# Reading a nanobody interface on a Pseudonocardiaceae carrier protein

The starting design is a nanobody (VHH) that sits across the helices and N-terminal tail of its target, a carrier domain-containing protein from Pseudonocardiaceae.

Target sequence: MVMPVAASEHQLRQETHALVGAMAPQPTSELTDRTRLVGDLGYDSVRLIELMMALEQMFDLPRVEQDIVDPAGTVGDVVRLVLEINGRPA

Starting nanobody: QVQLQESGGGLVQAGGSLRLTCALSERNVIAVEMGWFRQPPGKEREFVASLRVLSGTAHYTDSVKGRFTISRDNAENTLYLQMNSLKTEDTAVYYCAAKVFGRNRPYRLTEYWGQGTQVTVSS

This is the structural model for those sequences.
């Protein structure tokens, strides 16, 4: 059994950035909170769903039916969602 | 196919050092977490150390803090456990474990285990 790790805001941000970049259809060398998921990284609607499912599994998050990532959204929007679901202030 | 292969175990005197290696066979994966567990003779398997691969954050069980260091080589997709100041109580079979996503559908987090490598620390 691999032990779950307690997560700080910094760790959650770092891991979210890394996963979003790793799953990006169009990889980039500079990924920031302002980087657009669709416009810059090439995500489509299916890939956005897969990203959310991966984040839920990676961070052991509850399923959030109402939080669909906006096609115009940025990496920063995903980070805020992860932080909010983990009970951290936005 | 994902497989984990441990190596580096053996017989060592107390106070000595060993470095365990765990090679992940599949490169088309996103590793999220990797770690080491051990099973001492006649006891249940217990957590030793883990690495959150995407952030580099490491965690250790109390009995090994300051003596063991977990690390990873991104280029070779290999996990290490540097074990210093070994004690007879560290005698166990050491197992590598990993949680990974495949890069293709479905993106399901799956946990894999190695077969183990024996570490024996003599007084």
């Amino acid at each position: 059994m691999v032990m779950p790790v307690a997560a700080s805001e910094h760790q959650l941000r770092q891991e979210t950035h890394a996963l979003v970049g790793a799953m990006a259809p169009q990889p980039t060398s500079e990924l920031t909170d302002r980087t657009r998921l669709v416009g810059d990284l090439g995500y489509d609607s299916v890939r956005l769903i897969e990203l959310m499912m991966a984040l839920e599994q990676m961070f052991d998050l509850p399923r959030v039916e109402q939080d669909i990532v906006d096609p115009a959204g940025t990496v920063g929007d995903v980070v805020r969602l992860v932080l909010e679901i983990n009970g951290r202030p936005a | 196919q994902v497989q984990l292969q441990e190596s580096g175990g053996g017989l060592v005197q107390a106070g000595g050092s060993l470095r365990l290696t765990c090679a992940l066979s599949e490169r088309n994966v996103i590793a999220v977490e990797m770690g080491w567990f051990r099973q001492p003779p006649g006891k249940e398997r217990e957590f030793v150390a883990s690495l959150r691969v995407l952030s580099g954050t490491a965690h250790y069980t109390d009995s090994v803090k300051g003596r063991f260091t977990i690390s990873r080589d991104n280029a070779e997709n290999t996990l290490y456990l540097q074990m210093n100041s070994l004690k007879t109580e560290d005698t166990a079979v050491y197992y590598c474990a990993a949680k990974v996503f495949g890069r293709n559908r479905p993106y399901r987090l799956t946990e894999y285990w190695g077969q183990g490598t024996q570490v024996t620390v003599s007084s």

Numbering runs sequentially along each chain and follows no antibody scheme. The nanobody's CDR2 lies along the target helix running from Gln11 to Leu19, CDR1 touches Leu19, Ala22 and Met58, and CDR3 covers the stretch from Glu50 to Gln57. Framework residues meet the target's tail at Met1 and Met3. All structures and effects described here come from computation, with nothing measured experimentally. Every substitution is in the binder.

## CDR3 and CDR1 on the helical face

The first variant is Ala58Thr+Tyr107Phe. Binder Ala58 has no steady contact with the target, while Tyr107 lies against target Glu50 and makes a backbone hydrogen bond to Gln57. The variant is a better predicted binder, and both substitutions are carried forward. Phe107 now rests on target Met23 and Ala54, a nonpolar patch that may suit a ring without a hydroxyl. Thr58 still makes no steady contact, but the gain cannot be assigned to either substitution alone.

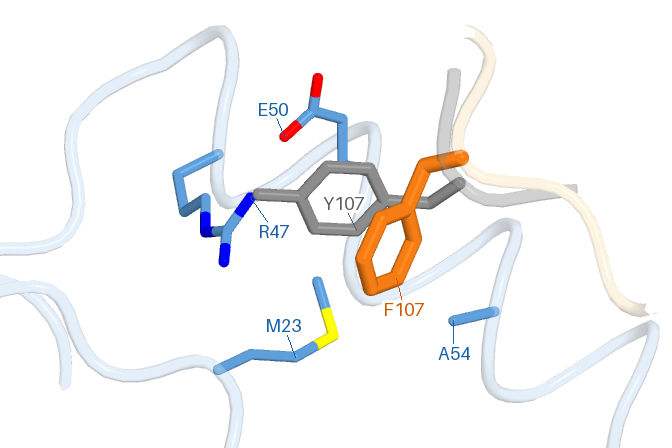
Tyr107Phe, with the old side chain in gray, the new one in orange, and target Met23, Arg47, Glu50 and Ala54 in blue. These views use one predicted model apiece and draw its polar contacts as dashes; the text goes by what most predictions agree on, which may be fewer bonds.

Ile30Phe+Lys99Val changes an isoleucine that touches target Leu19 and Ala22, and a lysine that contacts target Met1 and hydrogen bonds to its backbone. Predicted affinity is far lower than for the best design so far. No reliable pose emerges, so crowding by the larger ring and loss of the lysine's hydrogen bond are only possible explanations.

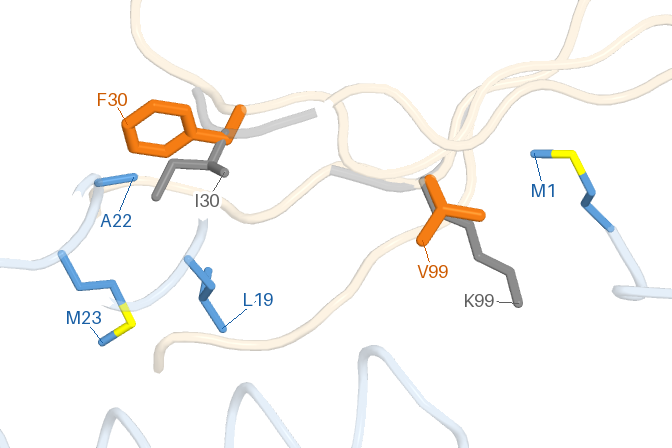
Ile30Phe+Lys99Val laid onto the earlier pose, with target Met1, Leu19, Ala22 and Met23.

Phe101His alters the CDR3 ring that sits among target Leu19, Ala54 and Gln57. It is predicted to be severely damaging, and the nanobody can no longer be placed with confidence. Histidine is smaller and more polar than phenylalanine, so it probably makes a poor partner for this largely hydrophobic spot.

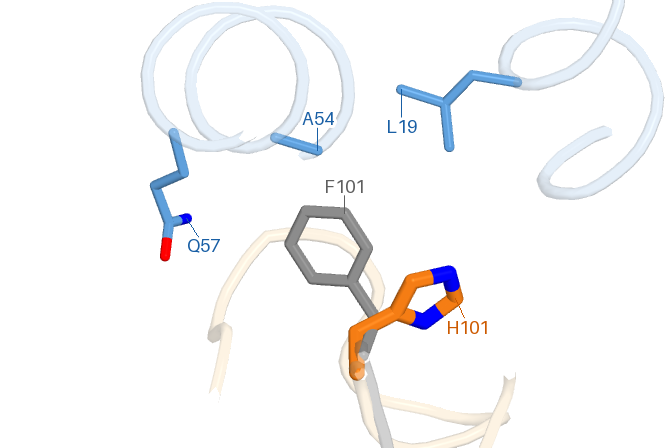
Phe101His laid onto the earlier pose, with target Leu19, Ala54 and Gln57.

## CDR2 along the Gln11 to Leu19 helix

Binder Leu54 nestles between target Glu15, Ala18, Leu19 and Met58. The Leu54Phe variant is a poorer predicted binder. It adopts a different pose, in which Phe54 touches target Ala7, Leu12, Glu15, Met58 and Phe59 and forms a main-chain hydrogen bond with Ala7. The ring may not fit the original site, and the contacts it finds after the shift apparently do not compensate.

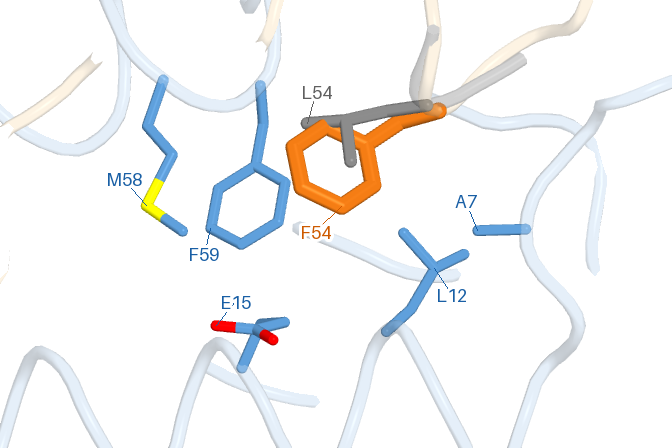
Leu54Phe, with the old binder laid onto the new pose, near target Ala7, Leu12, Glu15, Met58 and Phe59.

Thr57Val swaps a hydroxyl for a methyl on a side chain that leans on target Gln11. This is predicted to stabilize the complex, and the variant becomes the best design so far. Val57 keeps the Gln11 contact, while binder Glu33 moves from target Met1 to Val2 and binder Phe37 also picks up Val2. Since threonine and valine have nearly the same shape, the position seems to prefer a nonpolar surface.

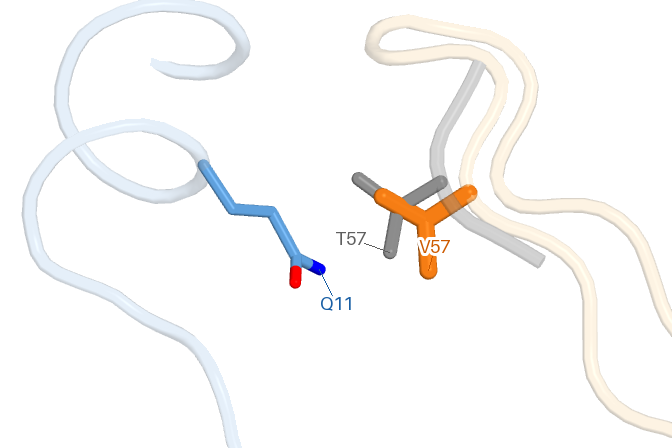
Thr57Val beside target Gln11.

Leu54Met+Phe107Tyr replaces the leucine touching target Glu15, Ala18, Leu19 and Met58, and restores the hydroxyl to a ring that now lies against target Glu50. Predicted affinity is about unchanged, and neither substitution is kept. Met54 has the same partners as leucine, as might be expected of a flexible chain of similar size. Tyr107 touches target Met23, Arg47 and Glu50 and hydrogen bonds to Arg47, yet the pair brings no net benefit.

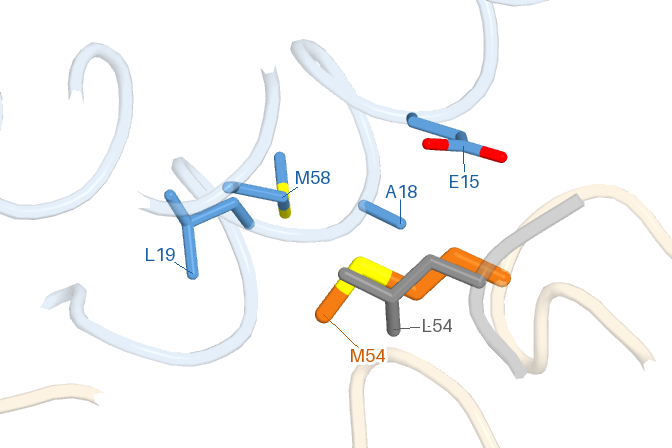
Leu54Met among target Glu15, Ala18, Leu19 and Met58.

Leu54Pro puts a compact ring in the same site between target Glu15, Ala18, Leu19 and Met58. It is predicted to be tolerated, without an advantage, so leucine stays. Pro54 loses Leu19 but holds the others. Elsewhere, binder Lys99 gains target Met1 and binder Phe107 gains Arg47, while binder Ser55 lets go of Gln14. Position 54 appears to accept several nonpolar shapes that are less bulky than phenylalanine.

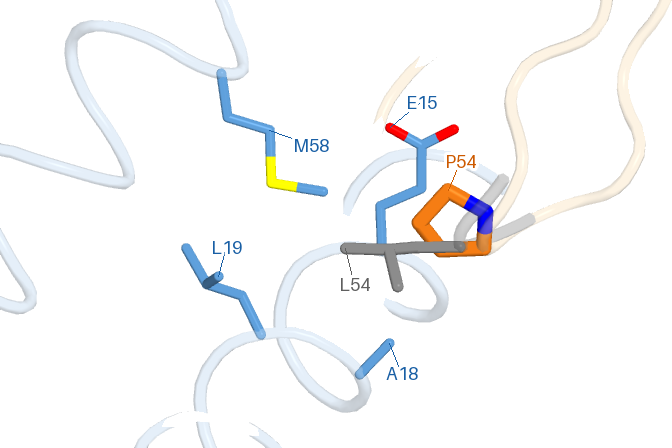
Leu54Pro with target Glu15, Ala18, Leu19 and Met58.

## CDR3 near Ala22, Glu50 and Gln57

Arg103Gly removes a long charged side chain that only grazes target Ala22 and Arg47 in the best design so far. The predicted effect is neutral, and arginine is retained. Gly103 has no steady contact, binder Glu33 and Phe37 lose target Val2, and binder Phe101 loses Leu19. The arginine probably contributes little from its peripheral position.

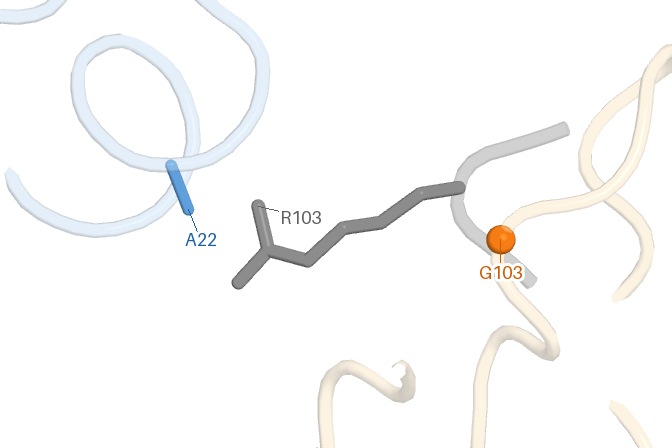
Arg103Gly near target Ala22.

Binder Leu109 rests on target Gln57 and hydrogen bonds to it through the backbone. Leu109Ile, which moves the side-chain branch one carbon inward, is predicted to destabilize the complex greatly. Ile109 nevertheless keeps both interactions and adds target Met58, while binder Glu33 shifts from target Val2 to Met3 and binder Lys99 gains Met1. These contacts do not explain the loss, though branching next to the backbone could strain the loop.

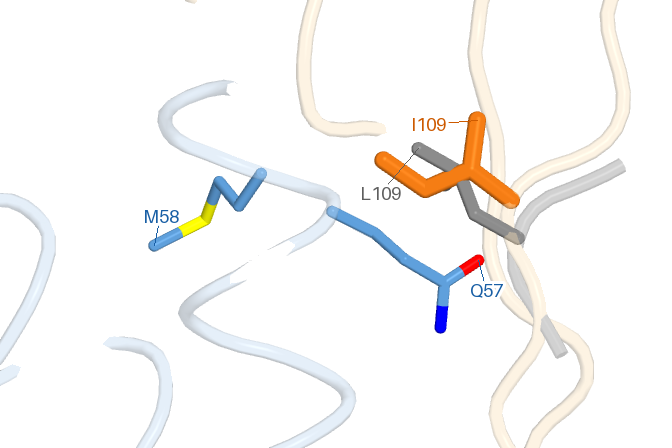
Leu109Ile beside target Gln57 and Met58.

Ser50Arg+Leu109Tyr changes that same leucine on target Gln57, along with a CDR2 serine that has no steady contact. The result is a much poorer predicted binder, with no dependable pose to inspect. Both new side chains are larger and either could crowd the interface, so this variant does not separate their effects.

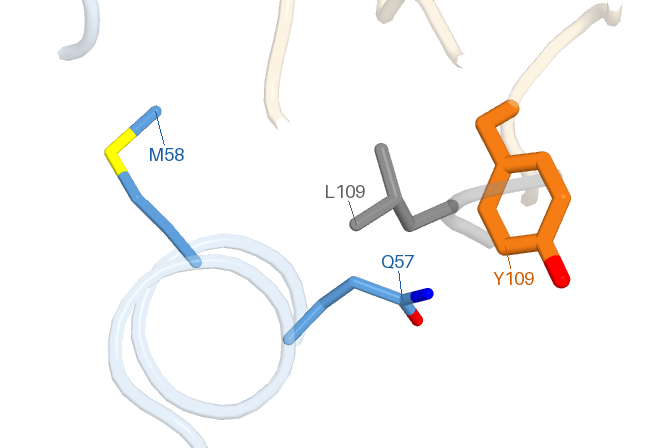
Leu109Tyr with target Gln57 and Met58.

In Ile30Phe+Phe107Arg, the original isoleucine contacts target Leu19 and Ala22, and the original phenylalanine contacts Glu50. Predicted affinity is lower. Arg107 forms a salt bridge with target Glu50 and a backbone hydrogen bond to Gln57, and binder Asn104 gains a backbone hydrogen bond to target Arg47. However, Phe30 reaches only Leu19, which binder Phe101 no longer touches. Disturbed hydrophobic packing may outweigh the added polar interactions.

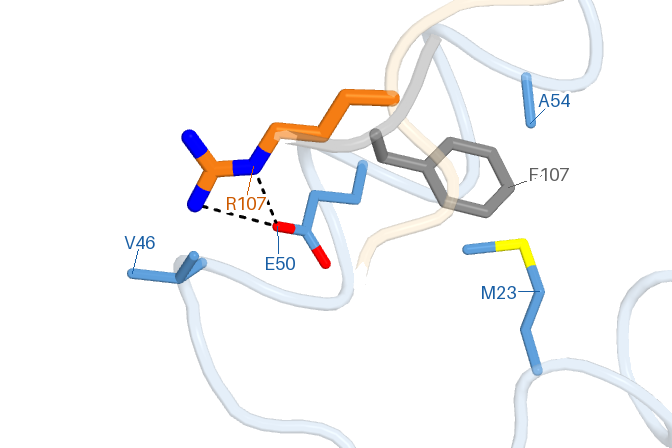
Phe107Arg with target Met23, Val46, Glu50 and Ala54.

## CDR2 and its neighbors, from Glu15 to the tail

Ser50Thr+Ser55Asn enlarges two binder serines. Ser50 has no steady partner, whereas Ser55 sits against target Gln14 and Glu15 and hydrogen bonds to Glu15. The pair is predicted to be highly damaging. Asn55 reproduces the serine's contacts and Thr50 makes no steady ones, but binder Arg52 loses its hydrogen bond to the backbone of target Met58. Binder Ile30 and Glu33 also lose target Leu19 and Val2, respectively, while Lys99 gains Met1. A little extra bulk may be enough to unsettle the surrounding interface.

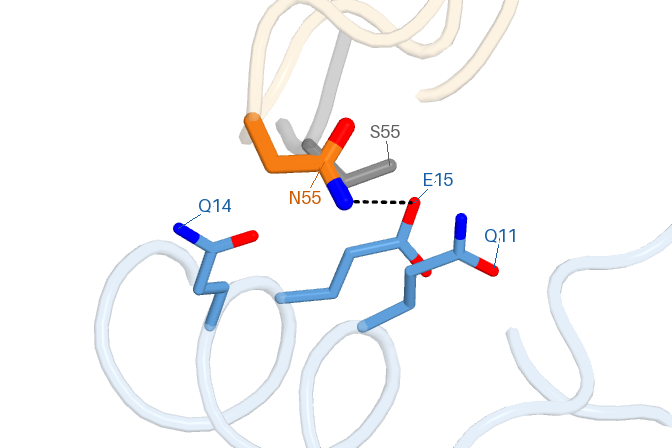
Ser55Asn beside target Gln11, Gln14 and Glu15.

Ser50Asn+Ser55Phe again replaces the uncontacted serine and the one bonded to target Glu15. Predicted affinity is much lower, and the binding mode is uncertain. Phenylalanine cannot make the serine's side-chain hydrogen bond and needs far more room, which is a plausible cause, although Asn50 may contribute.

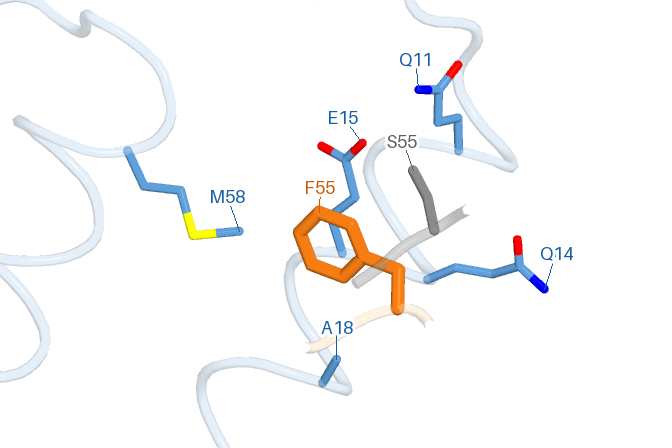
Ser55Phe with target Gln11, Gln14, Glu15, Ala18 and Met58.

Val32Met+Glu33Ile changes adjacent CDR1 residues that touch target Met58 and Val2, respectively. It is predicted to destabilize the complex severely, and no trustworthy pose is found. The longer methionine might not fit against target Met58, or isoleucine might disturb the base of the loop, but there are no reliable contacts to decide between these ideas.

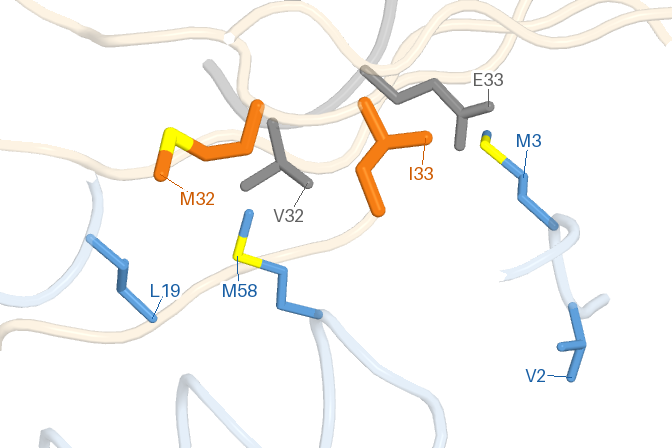
Val32Met+Glu33Ile with target Val2, Met3, Leu19 and Met58.

Ser55Gly removes the side chain that meets target Gln14 and hydrogen bonds to Glu15. This alone gives a far poorer predicted binder, without a well-defined pose. Extra bulk cannot be the cause here. More likely the hydroxyl matters, or glycine leaves the CDR2 turn too flexible.

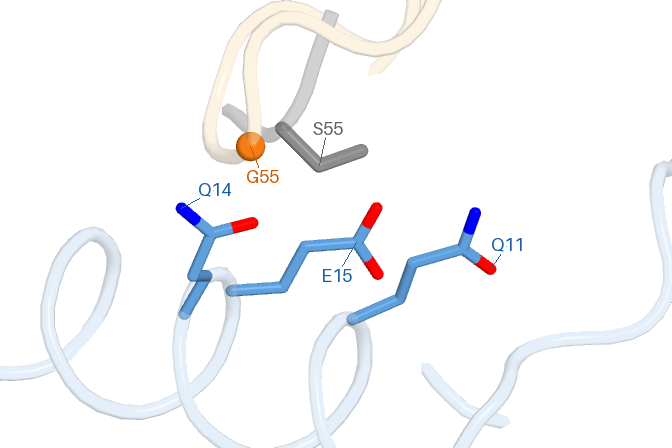
Ser55Gly near target Gln11, Gln14 and Glu15.

Ser50Arg+Val57Ile puts a long cation in place of the serine that lacks a steady contact, and extends the valine on target Gln11. Predicted affinity is lower than for the best design so far. Ile57 still touches Gln11, Arg50 merely brushes target Val2, Met3 and Val5, and binder Glu33 loses Val2. A charge seems a poor match for this nonpolar tail, though the isoleucine could share responsibility.

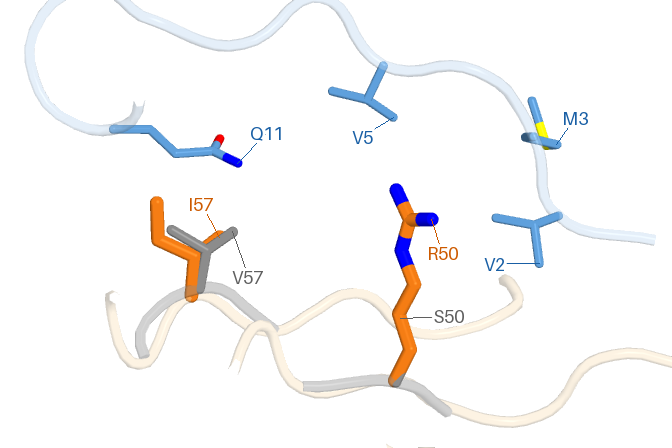
Ser50Arg+Val57Ile with target Val2, Met3, Val5 and Gln11.

Val57Asn places an amide where valine rests on target Gln11. The substitution is predicted to be very damaging. Asn57 keeps the contact and adds a hydrogen bond to Gln11, and binder Phe107 gains target Arg47. The new bond may not repay the cost of stripping water from the amide, which would fit valine also being favored over threonine here.

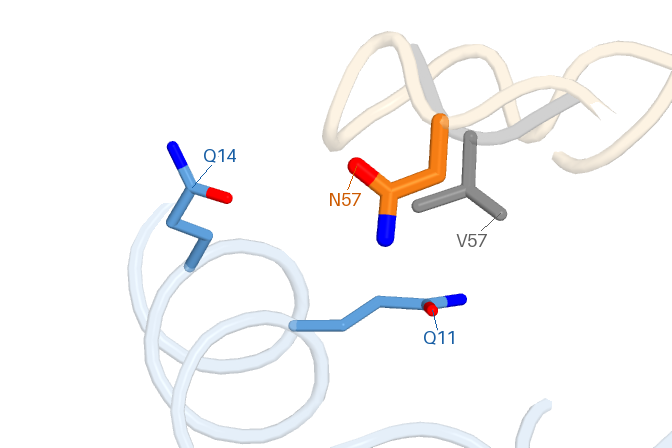
Val57Asn beside target Gln11 and Gln14.

Ser50Val+Pro106Gly changes one residue in CDR2 and one in CDR3, neither in steady contact with the target. The combination is predicted to be advantageous and is kept. Val50 now lies against target Met3, Gly106 lightly touches Glu50, and binder Phe107 gains target Arg47. Valine may give the tail a hydrophobic partner, and glycine may let CDR3 settle closer, but neither is tested alone.

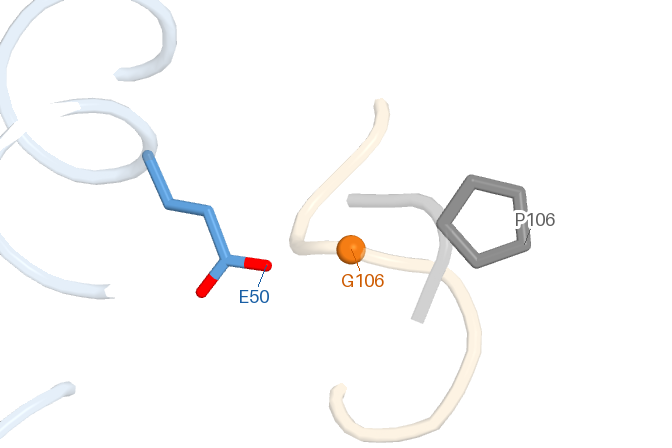
Pro106Gly near target Glu50.

## What this target wants from a binder

The best design overall is Ser50Val+Thr57Val+Ala58Thr+Pro106Gly+Tyr107Phe. It is a far better predicted binder than the starting nanobody, and its interface is modelled with confidence.

Final sequence: QVQLQESGGGLVQAGGSLRLTCALSERNVIAVEMGWFRQPPGKEREFVAVLRVLSGVTHYTDSVKGRFTISRDNAENTLYLQMNSLKTEDTAVYYCAAKVFGRNRGFRLTEYWGQGTQVTVSS

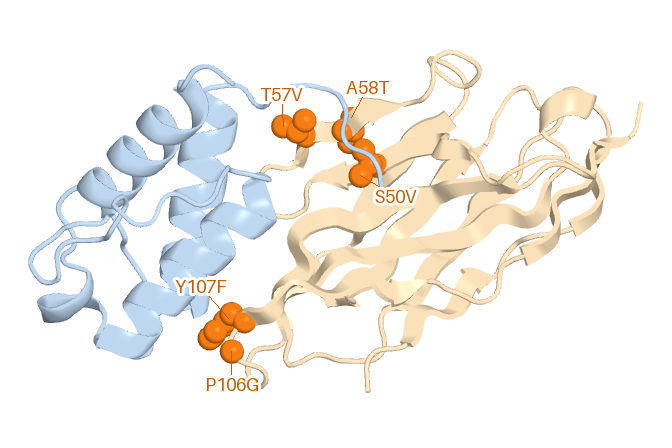
The whole final complex, with the target in pale blue, the binder in pale orange and the side chains that differ from the start as orange spheres.

The predictions favor closely fitted nonpolar side chains over target Leu19, Ala22, Ala54 and Met58, supplied by binder Ile30, Val32, Leu54 and Phe101. Phenylalanine is strongly preferred to histidine at 101. Position 54 is more permissive, accepting proline and, in a paired variant, methionine. On target Gln57, binder position 109 favors leucine even over its isomer.

At target Glu15, the favored designs keep a salt bridge from binder Arg52 and a hydrogen bond from the small Ser55. Nearby, target Gln11 is best matched by valine at binder position 57. Binder Val50 against target Met3, and Gly106 beside a Phe107 that covers target Met23, Arg47 and Glu50, also belong to the favored design, though their support comes from paired substitutions.

The predictions argue against phenylalanine at binder position 54, asparagine at 57 and replacing Ser55. Less directly, they disfavor phenylalanine at 30, arginine at 50 and the Val32Met+Glu33Ile pair. Variants that add a hydrogen bond or salt bridge at the substituted position show no predicted gain here, so the favored approach is to preserve the existing polar contacts and fit compact nonpolar side chains around them.